# Self-Study: What Makes a Nanobody Suit a Francisella Lipoprotein?

The target is a lipoprotein from the bacterium Francisella adeliensis; the sequence shown may be only one domain of it. Bacterial lipoproteins are typically held at a membrane by lipid attached to a cysteine.

Target sequence: MWWDIMLVSKYYQNTAMKKIILMTLALSVVLLTSCSNDAKKKEEQQRKCNAVYTSCNDGCAPITNPDTVTPAITTPATCTCGDPIAAGFPAGSTSTLQGACTAGAACIIRDSGGAQIGIAPVASYTAGTTTPGTTIPGETVENTQCLQNCTDALNQCSPY

The binder is a nanobody, a single antibody domain that usually grips its target with three loops, CDR1 to CDR3.

Starting binder sequence: QVQLVESVGGLVQPGDSLRLSCAASGPGADNYDMAWFRQVPGKEREFVSHISRSGSTRYADSVEGRFTISRDSAKRTVYLQMNTLAPEDTAAYYCAAIRTRYSRGFYFFKIESWGQGTLVTVSS

In silico complex, binder last:
């Protein structure tokens, strides 16, 4: 081992070999320096890309889907008035509902001249119905398109 | 025929009570069912309450739970107790003498006689 070092030192004293060895060492130092500078530039670029990526992600607002609404269905109450002629009121008498159709509603009996001559409870009543509506709240989810755009931009920015 | 005279009405405030009476006189005054109607000026006269000779009562939905009809056969008088009065109760109130008709499973109330009417005003 020490003999190999001594042999290399003896060759190094030759003027032609000294020039070759010195030029080889200088070229090696230039190449190593160039590789180190490229690595530093790539590291700095990656740090810039990562900072832009973080800001991009922070700007991606979540998406809230719309609510699902089913409206209420309402069937109105119905009322009918009896026949006043069948009850012995004069010909031309009419019977009409007073006010809203409810279980306690009344029919007003009028003669042909419009005078009120009688009253009766409604002859038939069918109650109204209501089917309640529903609302299902919409979900809030990640904005996956926005986040993917940030990832795509990072990949284009990165030196590798 | 049967004559009907209502009591004097009045001017009251929202939430007040008022009692109306209707005295019946003349031939067969005991033989009628009695009713109250009311009329807002420019509108049709509407049914309010009915009491049969046996004491069975009926009310329009708009007054049920607030108004009470009663009668004193000895005095030939019908009453309308009006509680929790509101501005929409403002009207001329009429007493009516009624005869029941029955046909094909339905009851009909024939109006035989009207009172002169009495004004009830509920301030807004």
């Amino acid at each position: 081992m020490w003999w190999d070092i001594m042999l290399v030192s003896k060759y190094y004293q030759n003027t032609a070999m000294k020039k070759i060895i010195l030029m080889t060492l200088a070229l090696s130092v230039v190449l190593l320096t160039s590789c180190s500078n490229d690595a530093k530039k790539k590291e700095e670029q990656q740090r810039k890309c990562n900072a832009v990526y973080t800001s991009c992600n922070d700007g991606c607002a979540p998406i809230t889907n719309p609510d699902t609404v089913t409206p209420a269905i309402t069937t109105p109450a119905t009322c009918t008035c009896g026949d006043p002629i069948a009850a012995g009121f004069p010909a031309g008498s009419t019977s009409t509902l007073q006010g809203a159709c409810t279980a306690g509603a009344a029919c007003i009996i009028r003669d042909s001249g419009g005078a009120q001559i009688g009253i009766a409870p409604v002859a038939s009543y069918t109650a109204g119905t209501t089917t309640p509506g529903t609302t299902i709240p919409g979900e809030t989810v990640e904005n996956t398109q926005c986040l993917q755009n940030c990832t795509d931009a990072l990949n284009q920015c990165s030196p590798y | 025929q049967v004559q009907l005279v209502e009591s004097v009405g009045g001017l009251v405030q929202p939430g007040d009570s008022l009692r109306l009476s209707c005295a019946a006189s003349g031939p067969g005054a005991d033989n009628y069912d009695m009713a109250w109607f009311r009329q807002v000026p420019g509108k049709e006269r509407e049914f309010v309450s009915h009491i049969s000779r046996s004491g069975s009562t009926r009310y329009a939905d708009s007054v049920e739970g607030r108004f009470t009809i009663s009668r004193d056969s000895a005095k030939r008088t019908v009453y309308l107790q009006m509680n929790t009065l509101a501005p929409e109760d403002t009207a001329a109130y009429y007493c009516a003498a009624i005869r029941t008709r029955y046909s094909r499973g339905f009851y009909f109330f024939k109006i035989e006689s009207w009172g002169q009417g009495t004004l009830v005003t509920v301030s807004s």

Both chains are numbered sequentially from their first residue. The target site combines a helical stretch (Pro84, Ala86, Ala87), strands (including Ala106, Ile109, Ile117, Ile119 and Pro121) and the loops between them. Much of it is small and nonpolar, with Phe89 as a larger greasy feature and Asp83 and Arg110 as charged ones.

Nothing here has been measured at the bench: structures and effects on binding are all computed. The starting binder has no reliably predicted placement on the target. In each problem, "the parent" is the best design so far, and a variant replaces it only when predicted to bind better.

## 1. Phe108Ser with Ile111Gln

Problem: Both residues sit in CDR3, and both mutations exchange a greasy side chain for a polar one. After Phe108Ser and Ile111Gln, does the binder bind the target more or less avidly?

Solution: Less avidly, by prediction, so the parent stays. Neither the parent nor the variant has a trustworthy placement, so no contacts can account for the drop. One possible reason is the loss of nonpolar surface, but the pair does not show which mutation matters.

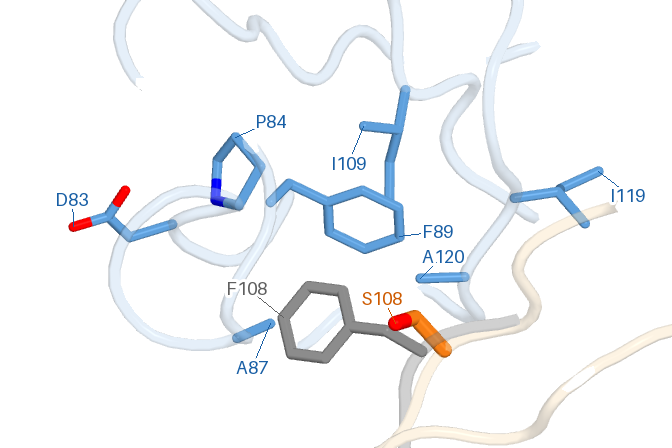
Close-up of Phe108Ser near target residues Asp83, Pro84, Ala87, Phe89 and Ile109, with the old side chain gray, the new one orange and the target blue. Throughout, dashed lines are the polar contacts of just the one model drawn; the text goes by what most predictions agree on, which may be fewer bonds.

## 2. Phe109Leu

Problem: Phe109 is the next residue along CDR3. Leucine is also nonpolar but lacks the aromatic ring. Is Phe109Leu harmful or helpful?

Solution: Neither, apparently; predicted binding is about the same, and the parent stays. The model settles on no dependable contacts for either side chain, so the result says little about whether a ring is needed here.

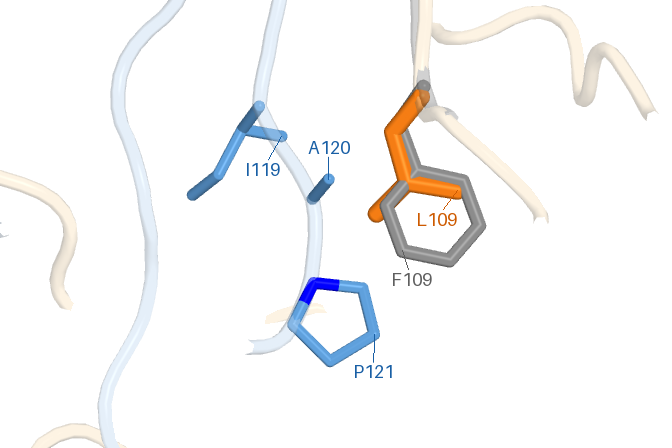
Close-up of Phe109Leu, with target residues Ile119, Ala120 and Pro121.

## 3. Phe109Tyr

Problem: This mutation keeps the ring at position 109 and adds a hydroxyl group. If you can, please tell me: with the Phe109Tyr variant, does the binder become less sticky toward the target?

Solution: No, it is predicted to be equally sticky, and the parent stays. Again the binder's placement is too uncertain to compare contacts. On its own, the added hydroxyl makes no clear difference.

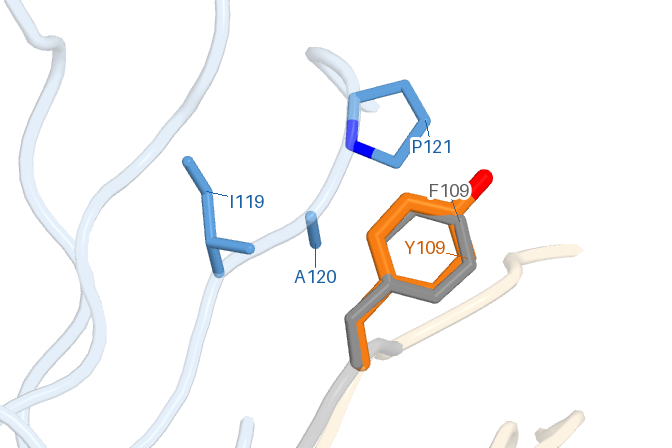
Close-up of Phe109Tyr, with target residues Ile119, Ala120 and Pro121.

## 4. Ser103Asn

Problem: Ser103 lies early in CDR3. Asparagine is also polar, but larger. Does Ser103Asn compromise binding relative to the parent?

Solution: No, the variant matches the parent in predicted binding, and the parent is kept. With no secure placement before or after, there is no contact-based explanation to offer.

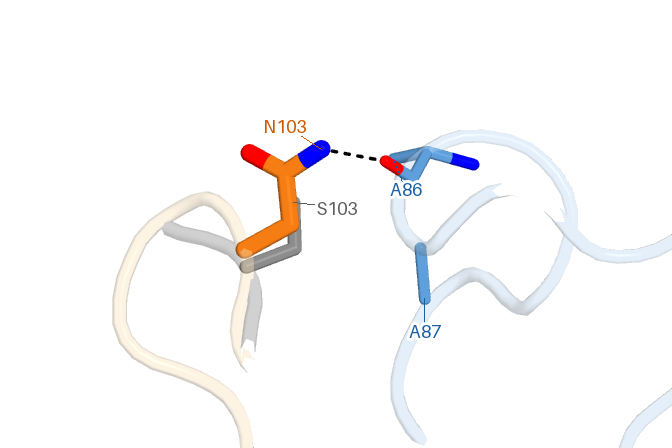
Close-up of Ser103Asn, with target residues Ala86 and Ala87.

## 5. Arg101Glu with Tyr107Arg

Problem: Both positions are in CDR3. The first mutation reverses a charge; the second replaces an aromatic residue with a positively charged one. After Arg101Glu and Tyr107Arg, does the binder bind the target more or less avidly?

Solution: Apparently neither; predicted binding looks unchanged, and the parent stays. The contacts remain unresolved in both designs. Two opposing effects could also cancel, so neither mutation can be called neutral by itself.

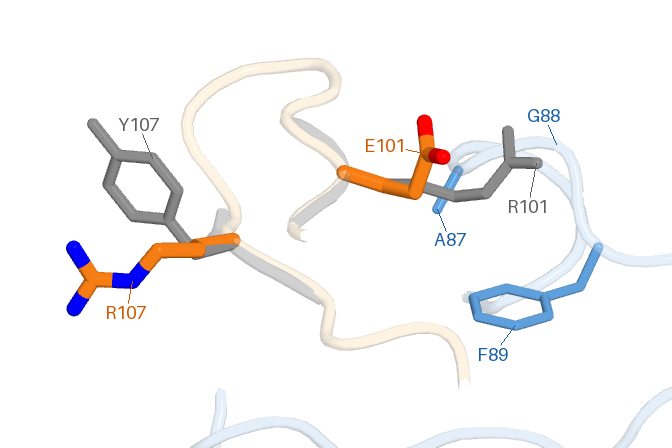
Close-up of Arg101Glu and Tyr107Arg, with target residues Ala87, Gly88 and Phe89.

## 6. Phe109Gln with Ile111Leu

Problem: Here CDR3 loses an aromatic residue to a polar one at position 109, while position 111 stays nonpolar. Are Phe109Gln and Ile111Leu harmful or helpful?

Solution: Harmful, apparently; predicted binding is worse, and the parent stays. No reliable contacts explain it. The polar glutamine is a plausible culprit, since leucine and tyrosine at 109 cost nothing clear, but Ile111Leu is not tested alone.

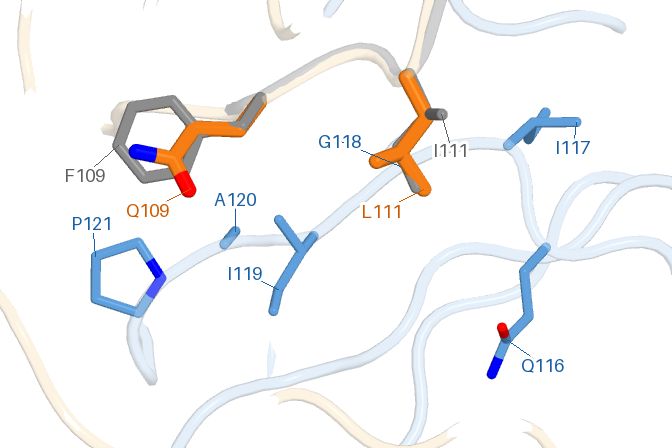
Close-up of Phe109Gln and Ile111Leu, with target residues Gln116, Ile117, Gly118, Ile119 and Pro121.

## 7. Phe109Tyr with Lys110Met

Problem: The tyrosine from problem 3 returns, now beside a mutation that swaps a charged CDR3 side chain for a nonpolar one. If you can, please tell me: with the Phe109Tyr and Lys110Met variant, does the binder become less sticky toward the target?

Solution: No, it becomes stickier, by prediction, and both mutations carry forward. The binder now has a confident placement. Tyr109 pairs backbone to backbone with target Ile119 and rests against it, while Met110 lies against target Phe89. Since Phe109Tyr alone changes little, the gain probably depends on Met110, alone or in combination; a nonpolar side chain suits Phe89 better than a charged one.

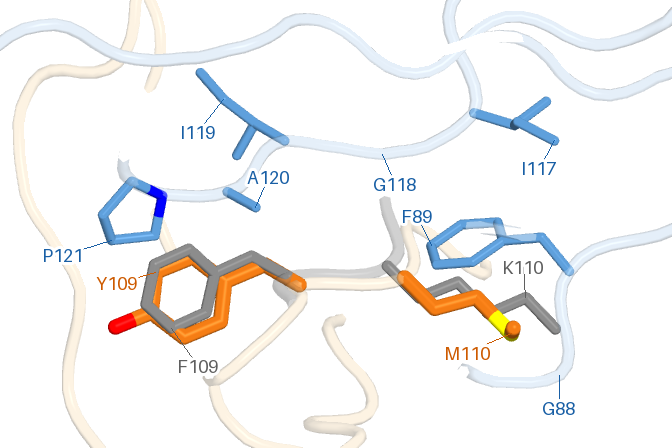
Close-up of Phe109Tyr and Lys110Met, with target residues Gly88, Phe89, Ile117, Ile119 and Pro121.

## 8. Ser103Ala with Phe106Asn

Problem: One CDR3 position becomes less polar while another trades an aromatic ring for a small polar group. Do Ser103Ala and Phe106Asn compromise binding relative to the parent?

Solution: No, the pair is a predicted improvement, and both mutations carry forward. Ser103 had a side-chain hydrogen bond to the backbone of target Ala86 and touched Ala87. Ala103 gives up that bond but nestles against both alanines. Position 106 contacts target Ala123 before and after. Alanine may simply suit this nonpolar patch, though the pair leaves the credit undivided.

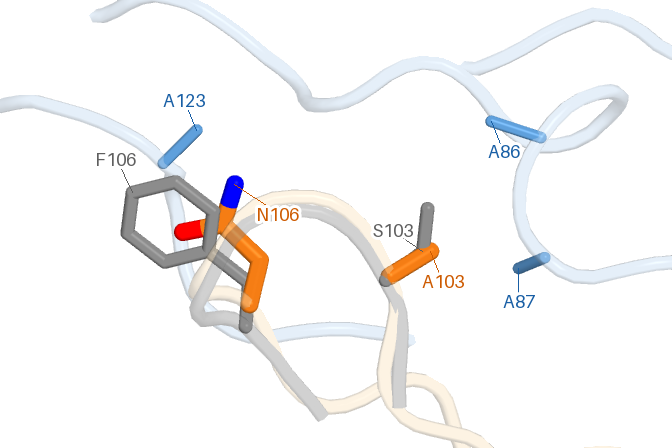
Close-up of Ser103Ala and Phe106Asn, with target residues Ala86, Ala87 and Ala123.

## 9. Asn106Tyr

Problem: The newly introduced Asn106 is replaced with a bulky aromatic residue that also carries a hydroxyl. After Asn106Tyr, does the binder bind the target more or less avidly?

Solution: Less avidly, it seems from the prediction, so Asn106 stays. Both side chains touch target Ala123, so the local contact does not explain the loss. Elsewhere, a hydrogen bond from the backbone of binder Arg45 to target Gln98 disappears, which may contribute.

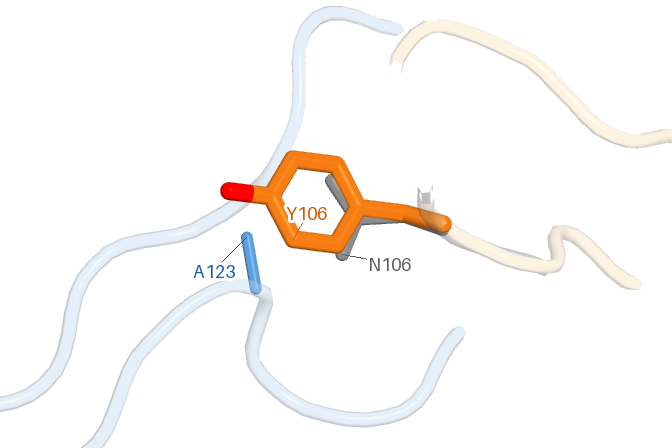
Close-up of Asn106Tyr, with target residue Ala123.

## 10. Ala103Gly with Asn106Tyr

Problem: Tyrosine is tried again at 106, this time with the methyl group at 103 removed. Are Ala103Gly and Asn106Tyr harmful or helpful?

Solution: Harmful, apparently; predicted binding is worse, and the parent stays. Ala103 lies against target Ala86 and Ala87, whereas Gly103 has little contact with either. Tyr106 still touches Ala123. Losing a nonpolar methyl group could hurt, but Asn106Tyr is already unfavorable alone, so glycine's share is unknown.

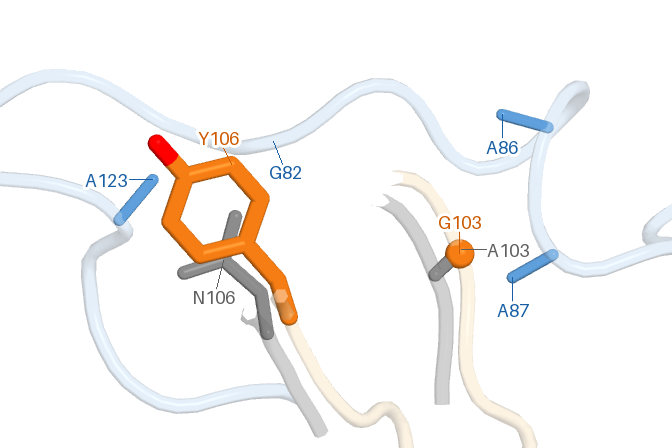
Close-up of Ala103Gly and Asn106Tyr, with target residues Gly82, Ala86, Ala87 and Ala123.

## 11. Arg53Thr with Tyr102Arg

Problem: Arg53 is in CDR2 and Tyr102 in CDR3. One mutation removes a positive charge and the other adds one. If you can, please tell me: with the Arg53Thr and Tyr102Arg variant, does the binder become less sticky toward the target?

Solution: No, equally sticky, according to the prediction, and the parent stays. Neither position holds a steady contact with the target before or after, which fits the small effect.

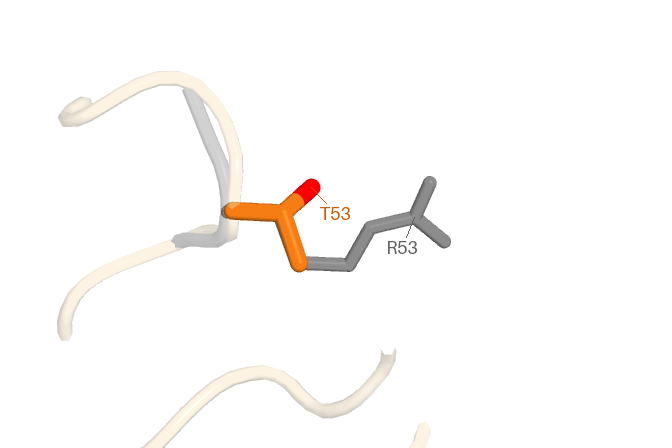
Close-up of Arg53Thr, with no target residue close enough to be drawn.

## 12. Asn31Leu

Problem: Asn31 belongs to CDR1. The mutation exchanges a polar side chain for a nonpolar one. Does Asn31Leu compromise binding relative to the parent?

Solution: No, the variant matches the parent in predicted binding, and the parent stays. Neither side chain makes a lasting target contact, so a change in polarity has little to act on.

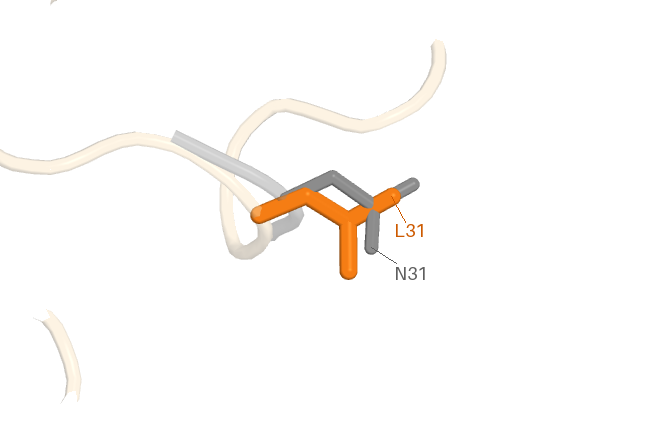
Close-up of Asn31Leu, with no target residue close enough to be drawn.

## 13. Ile98Ala

Problem: Ile98 is at the start of CDR3. Alanine keeps the position nonpolar but makes it much smaller. After Ile98Ala, does the binder bind the target more or less avidly?

Solution: More avidly, by prediction, and Ala98 carries forward. Neither side chain steadily touches the target, so any benefit must be indirect. Around it, the backbone of binder Arg45 switches its hydrogen bond from target Gln98 to Gln116, while Phe47 gains a backbone hydrogen bond to Gln98 and packs against Ala106. The smaller side chain may permit this shift, but the contacts cannot prove it.

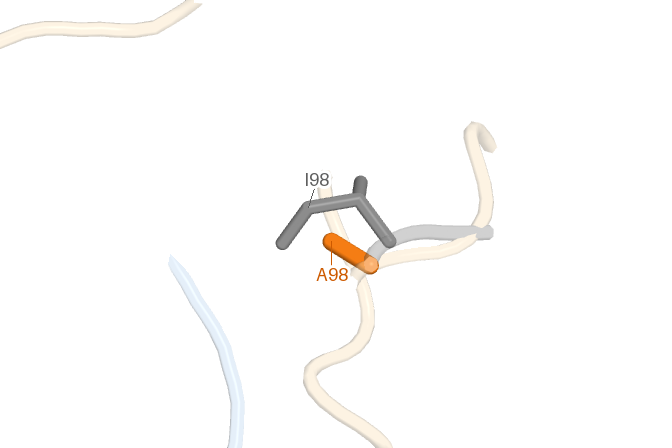
Close-up of Ile98Ala, with no target residue close enough to be drawn.

## 14. Arg58Asp with Met110Phe

Problem: In CDR2, a positive charge becomes negative; in CDR3, a flexible nonpolar side chain becomes aromatic. Are Arg58Asp and Met110Phe harmful or helpful?

Solution: Harmful, apparently; predicted binding is worse, and the parent stays. The side chain of Arg58 hydrogen-bonds to the backbone of target Gly104 and Ala105 and touches Pro121; Asp58 has no steady contact. Phe110 still covers Phe89 and adds Gly88. Elsewhere, the salt bridge between binder Arg104 and target Asp83 is lost. The empty position at 58 may matter, but the pair is not separated.

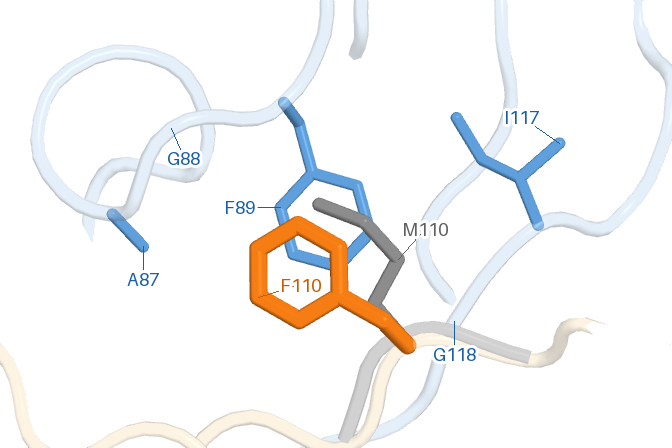
Close-up of Met110Phe, with target residues Ala87, Gly88, Phe89, Ile117 and Gly118.

## 15. Arg58Phe

Problem: The same CDR2 position now receives a nonpolar aromatic residue, with Met110 left in place. If you can, please tell me: with the Arg58Phe variant, does the binder become less sticky toward the target?

Solution: No, it becomes stickier, by prediction, and Phe58 carries forward. The arginine's hydrogen bonds disappear, but Phe58 packs against target Ala105, Ala106 and Pro121, and binder His50 now touches Ile119. A greasy ring probably suits these nonpolar neighbors well enough to repay the lost polar contacts.

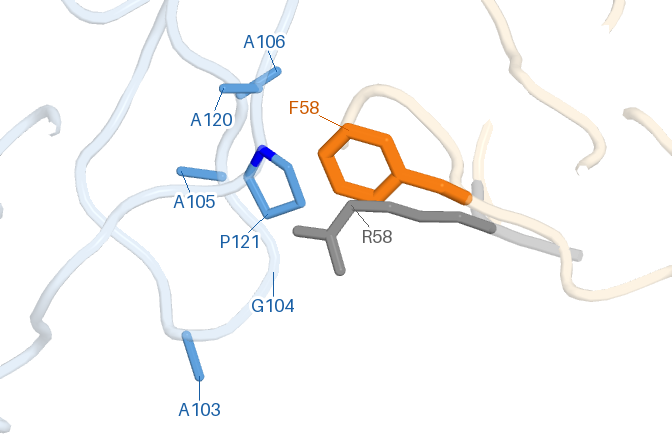
Close-up of Arg58Phe, with target residues Gly104, Ala105, Ala106, Ala120 and Pro121.

## 16. Asn106Leu

Problem: Position 106 in CDR3 is tested once more, now with a nonpolar side chain that has no ring. Does Asn106Leu compromise binding relative to the parent?

Solution: No, it matches the parent in predicted binding, and Asn106 stays. Both residues touch target Ala123. Binder Phe108 loses its contact with Ile109, yet no clear penalty follows. Polarity at 106 therefore seems to matter little.

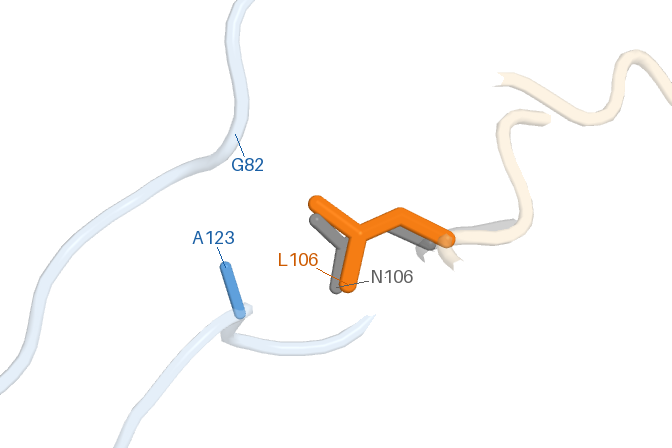
Close-up of Asn106Leu, with target residues Gly82 and Ala123.

## 17. Phe108Tyr with Tyr109Gln

Problem: Two neighboring CDR3 residues change: one gains a hydroxyl, the other loses its ring. After Phe108Tyr and Tyr109Gln, does the binder bind the target more or less avidly?

Solution: Less avidly, by prediction, so the parent stays. Tyr108 keeps most of Phe108's contacts and adds a side-chain hydrogen bond to the backbone of target Asp83, but loses Pro84. Gln109 keeps the backbone pairing with Ile119 but no longer touches Pro121. The Arg104–Asp83 salt bridge also vanishes. Reduced nonpolar contact is a likely factor, though the two mutations cannot be told apart.

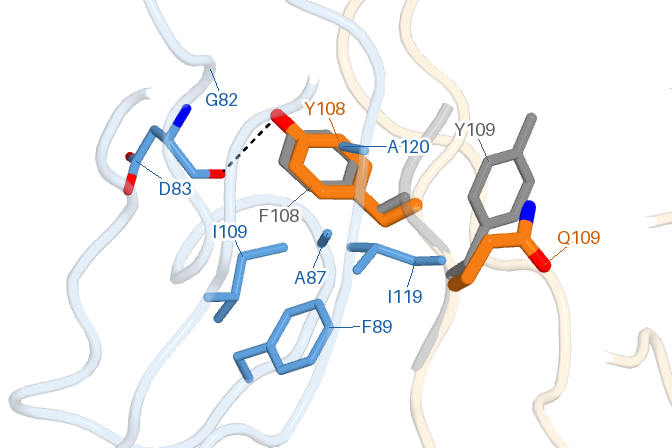
Close-up of Phe108Tyr and Tyr109Gln, with target residues Asp83, Ala87, Phe89, Ile109 and Ile119.

## 18. Ile111Lys

Problem: Ile111 lies near the end of CDR3. Lysine puts a positive charge where a nonpolar side chain was. Is Ile111Lys harmful or helpful?

Solution: Harmful, apparently, and by a large predicted margin; the parent stays. Lys111 keeps the backbone pairing with target Ile117 and gains a side-chain hydrogen bond to the backbone of Gln116, but loses contact with Gly118. The new bond does not make up for the change, perhaps because a charged group fits poorly in nonpolar surroundings.

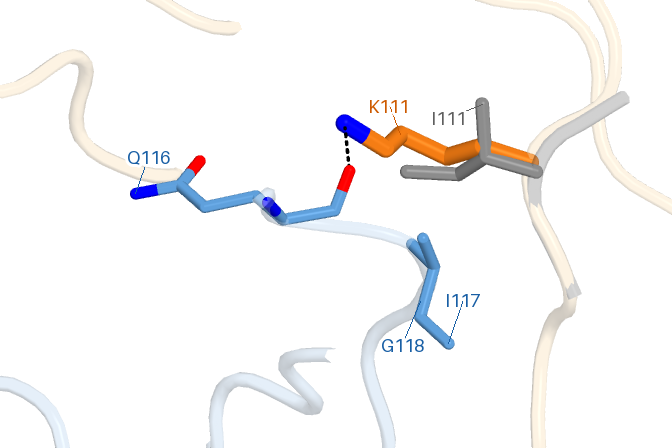
Close-up of Ile111Lys, with target residues Gln116, Ile117 and Gly118.

## The design that results

The overall best is the Arg58Phe variant from problem 15, which also carries Ile98Ala, Ser103Ala, Phe106Asn, Phe109Tyr and Lys110Met. It is predicted to bind far better than the starting binder, with a confident placement.

Final binder sequence: QVQLVESVGGLVQPGDSLRLSCAASGPGADNYDMAWFRQVPGKEREFVSHISRSGSTFYADSVEGRFTISRDSAKRTVYLQMNTLAPEDTAAYYCAAARTRYARGNYFYMIESWGQGTLVTVSS

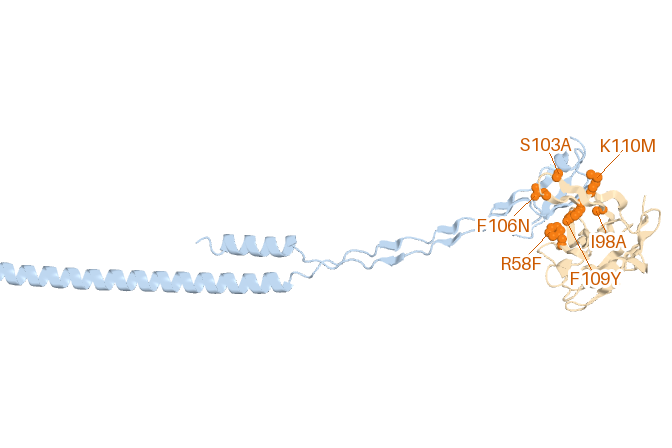
The whole final complex, with the target pale blue, the binder pale orange and the side chains that differ from the start shown as orange spheres.

## What this target wants from a binder

The predictions favor a mostly nonpolar CDR3 laid along the target's strands. Phe108 is the broadest contact, reaching from Gly82 to Phe89 and across to Ile109 and Ala120. Tyr109 and Ile111 pair through their backbones with Ile119 and Ile117, while their side chains add nonpolar contact. Met110 covers Phe89, and the small Ala103 fits against Ala86 and Ala87. From outside CDR3, Phe58 covers Ala105, Ala106 and Pro121, and framework residue Phe47 touches Ala106 and Ile119.

A few charged and polar partners frame this surface: binder Arg104 with target Asp83, Glu44 with Arg110, and Asp61 with Thr102. They look worth keeping, although none is mutated directly here.

The clearest warning is against a charge at 111. Glutamine at 109 or 111 also appears in weaker designs, but always alongside another mutation. At 106, asparagine and leucine are predicted to do equally well, while tyrosine does worse. At 58, the aromatic residue is favored over arginine; aspartate looks unpromising, though it is tested only with Met110Phe. Changes at 31, 53 and 102, away from steady contact, bring no clear predicted gain.